# Side-chain recognition between a minibinder and RegX3

The target was the sensory transduction protein RegX3 from Actinomycetes, and the binder was a helical miniprotein of 67 residues.

Target sequence: MDLLIVEDDRSLAEVLTTQLTRNGHTVTHVTRGSDALLRHAEADAVLLDLGLEDGDGFEVIRRMRQLGDTPIIVVTARGDERSTVLSLRLGADDYLIKPVRLRELIARIDVVARRTLAANERSERVLAGSLRIELAARRVLSGDSEIALTKTEFDLLAFLAQHLGAAVSREQILDTIWGDAFATKSRAFDVHLVALRQKLAGLATITTMRGYGYRLEA

Starting binder sequence: SFHWLQQIELDELDFIHAAFKLARRRGLSKAELEAAADEYGRLREPDGELSPEARREFDRRLARYRP

Structure prediction before any mutation:
Amino acid sequence: MDLLIVEDDRSLAEVLTTQLTRNGHTVTHVTRGSDALLRHAEADAVLLDLGLEDGDGFEVIRRMRQLGDTPIIVVTARGDERSTVLSLRLGADDYLIKPVRLRELIARIDVVARRTLAANERSERVLAGSLRIELAARRVLSGDSEIALTKTEFDLLAFLAQHLGAAVSREQILDTIWGDAFATKSRAFDVHLVALRQKLAGLATITTMRGYGYRLEA
Amino acid sequence: SFHWLQQIELDELDFIHAAFKLARRRGLSKAELEAAADEYGRLREPDGELSPEARREFDRRLARYRP
């Protein structure tokens, strides 16, 4: 994959570049949020540290989401709940707290690649409420209007749509979207679900099946 | 410096590869490489030291290292 690393610690960036290149990735490194905003559309995924010299890492997330849907994995020393939740609400796909195990980072990057391949094997279209969900094109429409979703929000909706009208367990969703048998206890999922529900308000309904999971209503 | 050791966890062989590659690019001294190995052991190993196998590999590369 073509990876963009946004990290102002040049020694860390060099180590990451070396290790990710050995694992089959092409790496571009920038130290500034402004350079990341110029380069992110060329990348398959962005690895972002929040502690950037030229700006607030949260603002970089927000601006990248306004400009496109390139996956954002935050890798940062900031481990407090507020920073985690804010990053995910602004559009980060995942949040890893330093120190990060190299093998875990590689696995998280690989999950992004697998979700793209799995999407290509699905049926092309699903109708849910007033939505038309175009799986191959990765678009969600209400009439002529497109609803902008992040990559993770779309993947969540698409998985529920493939099981339209049936309850899907929380564990199935975590395994499918994050591909991790050691799934985090769902902070990222909860934040993305809330954001998705807000974007779908009045157009489609995701029902909580208390104690079990979720159902996208027809 | 080797502050990055606190930011990413590598196994011993990945550490050795990364440390020497970084040192060559930055012109670090053999003493700085030894300090990195000491820090790695302190952070990542139960007894504070590289395993015997990793220590042998580190020493072999260090003997050939030119800043």

The site combined a helical face of the target, running from S11 to R22, with the nearby D9 and the segment from K98 to R103. Target L12, V15, L16 and L102 offered a hydrophobic patch, accompanied by acidic E14 and basic R22, R101 and R103.

The binder met this patch with W4 and Q7 from its first helix and I8 and L10 from the following loop. Its second helix lay along the target's helical face. All structures and binding outcomes described here came from computation rather than measurement. Each candidate was compared with its parent, the best design up to that point.

## E9→L

E9→L was predicted to bind more weakly than the parent and was set aside. In the binder's loop, E9 had formed a salt bridge with target R101 and backbone hydrogen bonds with V100 and L102. Leucine kept the backbone bonds and lay against P99 and R101, but could not pair charges. Elsewhere, binder D11 gained a bridge to target R103, while binder L22 lost its contacts. The cost may have come from these shifts together.

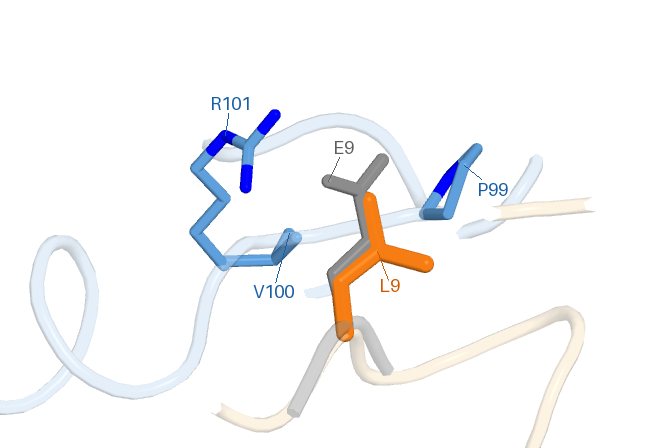
E9→L beside target P99, V100 and R101, with the old side chain gray, the new one orange and target residues blue. These views use one predicted model apiece and draw its polar contacts as dashes; only those that persist from model to model count as bonds in the text.

## R25→K and R44→S

Calculations indicated that R25→K with R44→S was neutral toward complex formation, and the parent stayed. In the binder's second helix, lysine formed a salt bridge with target E14, which arginine had only grazed. In the third helix, serine gave up a marginal contact with target P99.

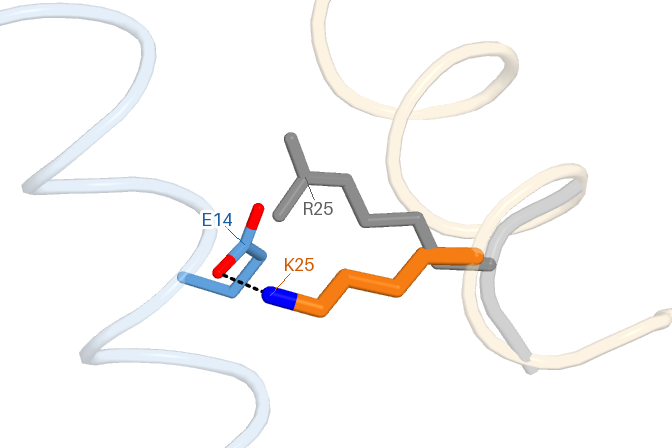
R25→K beside target E14.

## L22→F

The predicted effect of L22→F on binding was positive, and this candidate became the parent. Both side chains rested on target S11 and E14 from the binder's second helix. The broad aromatic ring may have covered that surface better, although it gained no new partner, and packing was lost between binder Q7 and target K98 and between binder A18 and target V15.

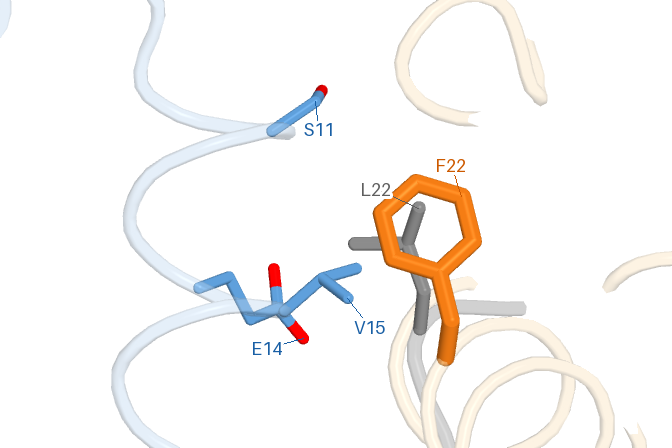
L22→F beside target S11, E14 and V15.

## E53→R

E53→R amounted to a neutral mutation for modelled binding and was not kept. Neither residue made lasting contact with the target from the binder's fourth helix, which probably explained why a charge reversal was tolerated.

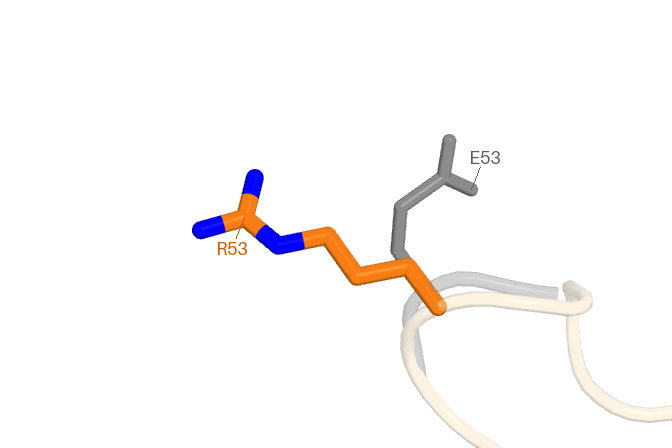
E53→R, with no target residue near enough to be drawn.

## D11→G and D14→L

With D11→G and D14→L, predicted binding worsened greatly, and both were discarded. Binder D14, in the second helix, had bridged target R22 and R103 and touched L102, while loop residue D11 had brushed R103. The candidate could not be placed reliably on the target, so its contacts were unknown. Removing two carboxylates beside a basic surface was a plausible cause, but their shares could not be separated.

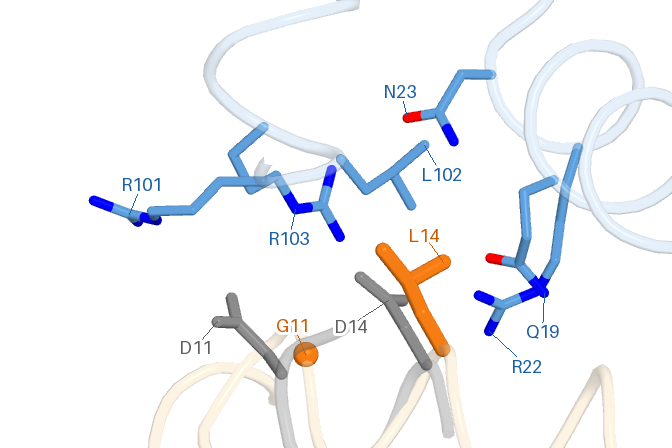
D14→L and D11→G laid onto the parent's pose, with target Q19, R22, N23, R101, L102 and R103.

## D11→Q

For recognition of the target, D11→Q alone was computed to be highly unfavorable, and the parent was retained. Again no dependable binding geometry emerged. The aspartate's slight contact with target R103 did not explain so large a loss. Its charge may have complemented the nearby arginines, or its short side chain may have helped shape the binder's loop.

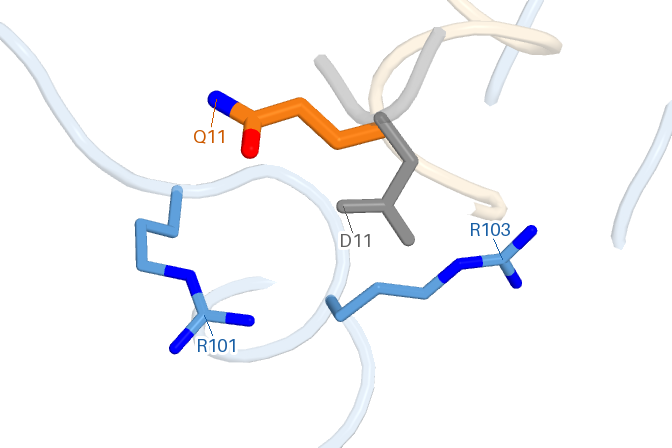
D11→Q laid onto the parent's pose, with target R101 and R103.

## R25→E and R26→N

Against the parent, R25→E with R26→N was equivalent in predicted binding and was not adopted. Both arginines, in the binder's second helix, had formed salt bridges with target E14, and R26 had also hydrogen-bonded to target S11. Now E25 brought a like charge near E14, while N26 hydrogen-bonded to it and binder F22 gained contact with target V15. The bridges appeared to be replaceable.

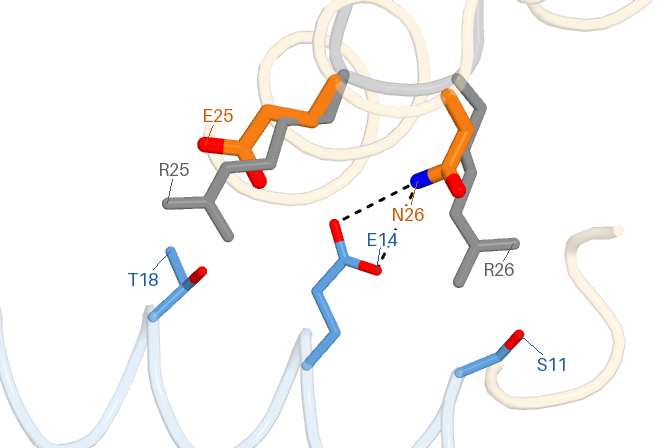
R26→N and R25→E beside target S11, E14 and T18.

## Q6→M and F22→N

The calculations showed Q6→M with F22→N strongly disfavoring the complex, and the pair was dropped. Position 6, in the binder's first helix, only skimmed target P99 before and after. Asparagine scarcely reached target S11 and E14, where the ring had rested, and binder R26 lost its bonds to both. Binder E9 also lost packing against target V100. These changes pointed toward position 22, although neither mutation was tested alone.

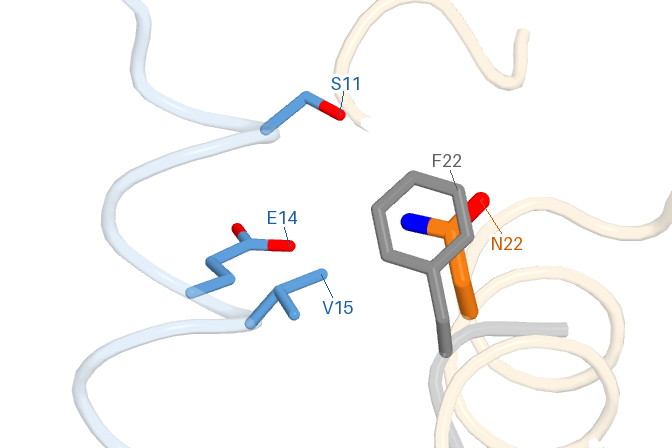
F22→N beside target S11, E14 and V15.

## K21→V

K21→V had a positive effect on predicted binding and was carried forward with F22. Like lysine, valine lay against target T18 from the binder's second helix. A compact nonpolar group may have suited the threonine methyl better than a long, flexible, charged one. Binder H17 also gained a hydrogen bond to target R22, while binder E9 lost packing against target V100.

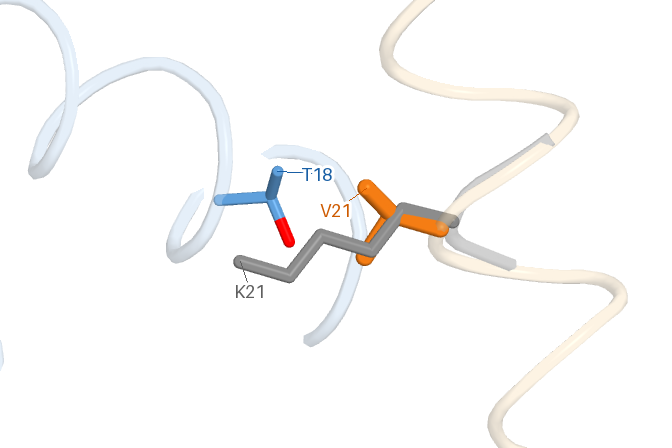
K21→V beside target T18.

## A18→Y

A18→Y was a large downgrade to modelled binding and was rejected. Alanine, in the binder's second helix, had made only glancing contact with target V15 and Q19. Tyrosine pressed against V15 and T18 and hydrogen-bonded to Q19, but the pose shifted. Binder Q7, I8 and L10 found new contacts, while I8, L10 and the backbone of E9 all lost hold of target L102. The bulky ring seemed to have levered the loop out of its seat.

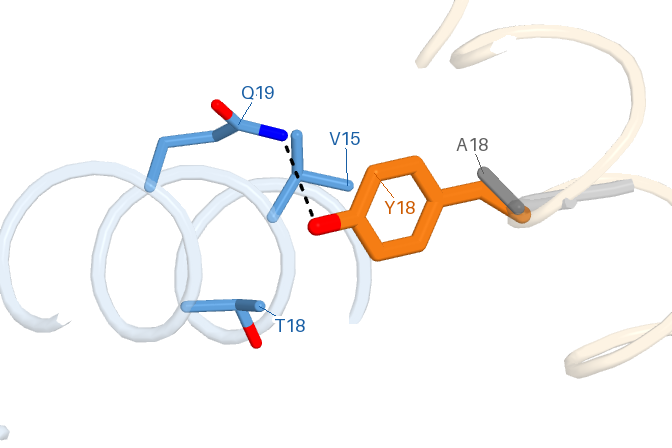
A18→Y beside target V15, T18 and Q19, with the parent laid onto the new pose.

## R26→H

After R26→H, predicted binding held level, and the parent was unchanged. In the binder's second helix, histidine replaced the salt bridge to target E14 with a hydrogen bond and close packing, and neighboring R25 also settled against E14. The exchange was apparently an even one.

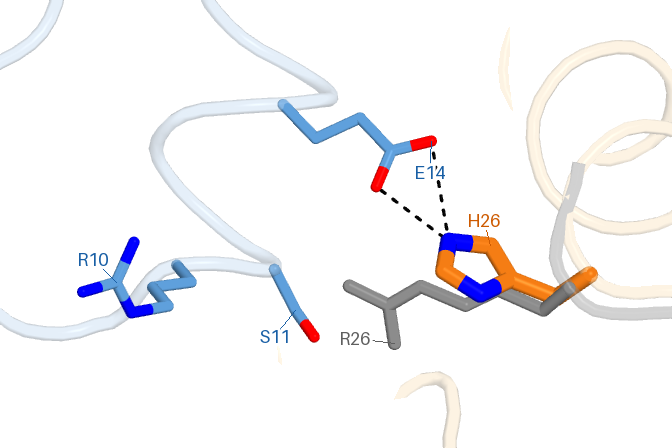
R26→H beside target R10, S11 and E14.

## L13→E and R26→H

L13→E together with R26→H was computed to be favorable, and both entered the parent. H26 and R25 engaged target E14 as in the previous candidate. In the same binder helix, L13 had lacked a stable partner, whereas glutamate formed a salt bridge with target R22, which lost its hydrogen bond to binder H17. Since R26→H alone had been neutral, the gain probably involved position 13, whether through the new bridge or the removal of an unpartnered leucine.

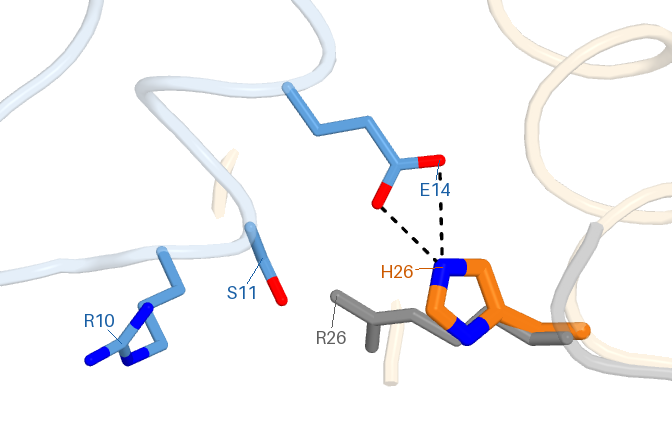
R26→H in the double mutant, beside target R10, S11 and E14.

## E9→L in the updated parent

E9→L was predicted to bind about as well as this parent and was not kept. The loop again lost its salt bridge to target R101 and preserved its backbone bonds, but leucine now touched target V100 as well as P99 and R101. That packing may have offset the loss, and this time binder position 22 kept its contacts. The mutation's cost evidently depended on its background.

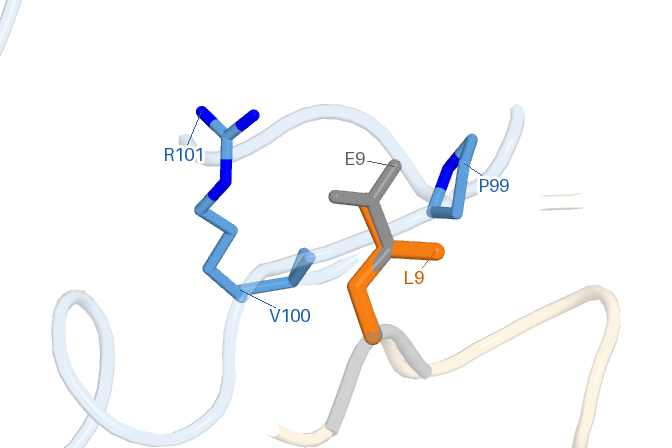
E9→L beside target P99, V100 and R101.

## I8→M and F22→Q

By calculation, I8→M with F22→Q strongly disfavored complex formation, and neither was retained. In the binder's loop, methionine met the same target leucines as isoleucine, L12, L16 and L102. Glutamine exchanged the ring's packing on target S11 and E14 for a hydrogen bond to E14 and contact with V15, and binder H26 lost its packing on E14. A polar residue at position 22 had again accompanied a large loss, though a poorer fit of methionine could not be excluded.

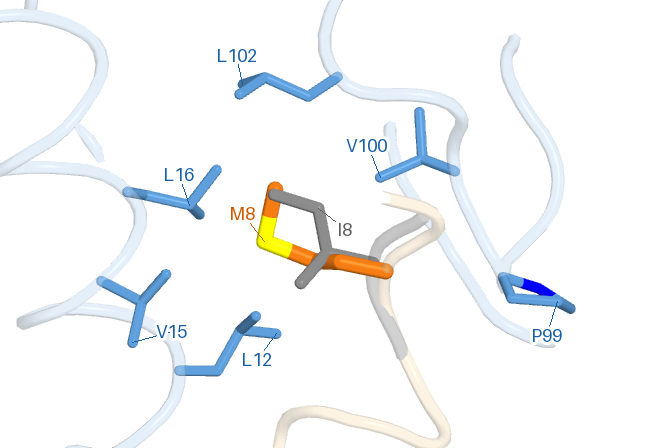
I8→M among target L12, V15, L16, P99, V100 and L102.

## H17→S

The effect of H17→S on predicted binding was negative, so histidine stayed. From the binder's second helix, it had hydrogen-bonded to target Q19 and leaned on R22. Serine offered only a hydrogen bond to R22, and binder V21 lost contact with target T18. The shorter side chain was probably unable to span the same surface.

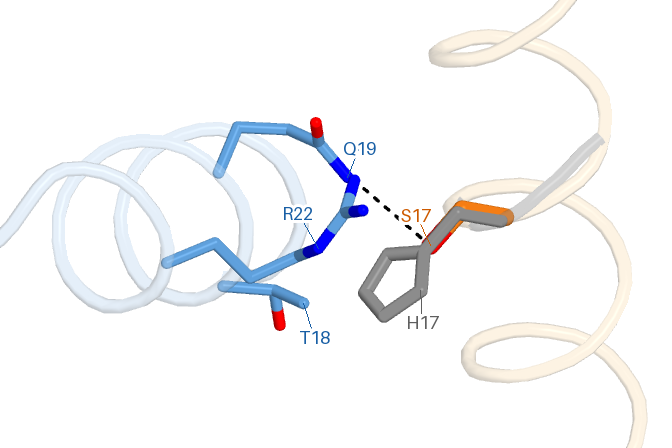
H17→S beside target T18, Q19 and R22.

## W4→Q

W4→Q represented a severe downgrade to expected binding and was discarded. Tryptophan, in the binder's first helix, had covered target S11, L12 and V15. With glutamine, no trustworthy arrangement of the complex was found, which suggested that the large ring served as a hydrophobic anchor.

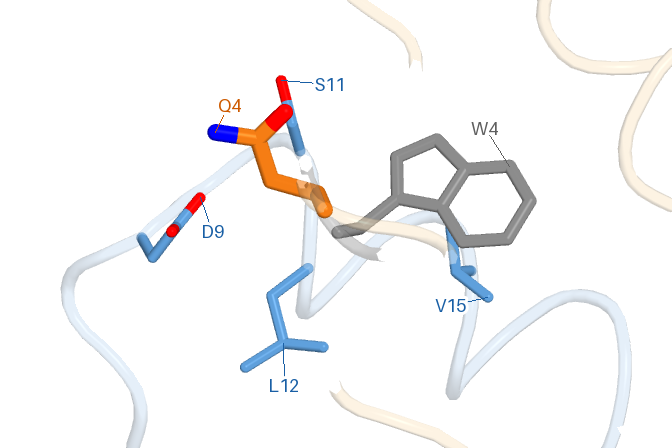
W4→Q beside target D9, S11, L12 and V15.

## E13→H

With E13→H, predicted binding held, and the parent was kept. Histidine gave up the second helix's E13 salt bridge to target R22 and found no steady partner, while binder H3 gained a hydrogen bond to target D9. Either that bond compensated, or the earlier gain owed more to replacing leucine than to pairing charges.

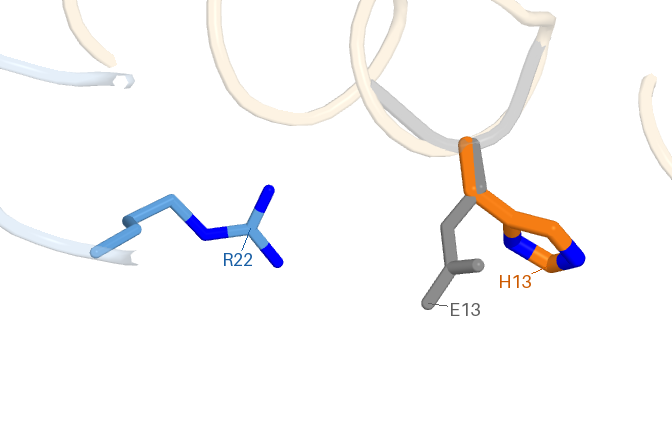
E13→H beside target R22.

## The resulting design

The best design carried L13→E, K21→V, L22→F and R26→H. It was predicted to bind far better than the starting sequence, and its interface was modelled with confidence.

Final binder sequence: SFHWLQQIELDEEDFIHAAFVFARRHGLSKAELEAAADEYGRLREPDGELSPEARREFDRRLARYRP

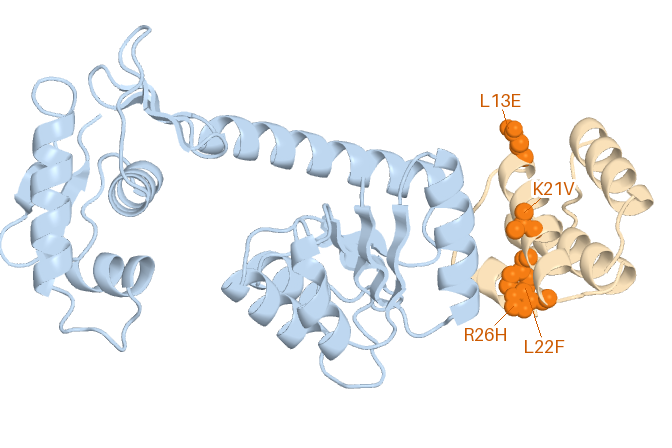
The final complex, with the target pale blue, the binder pale orange and side chains that differ from the start as orange spheres.

## What RegX3 asked of a binder

The predictions favored hydrophobic cover for target L12, V15, L16 and L102, supplied by a large aromatic at binder position 4 and aliphatic residues at 8 and 10. Backbone hydrogen bonds from binder positions 7 and 9 tied this region to target V100 and L102. Near the target's arginines, the preferred designs kept aspartates at 11 and 14, although only D11 was tested alone, and a polar residue at 13.

Along the binder's second helix, the models favored histidine at 17, a small residue at 18, valine at 21 and an aromatic ring at 22. Positions 25, 26, 44 and 53 tolerated the mutations tried. The changes to avoid were replacing D11, shortening H17, adding bulk at 18, and putting a polar amide in place of the ring at 4 or, probably, at 22.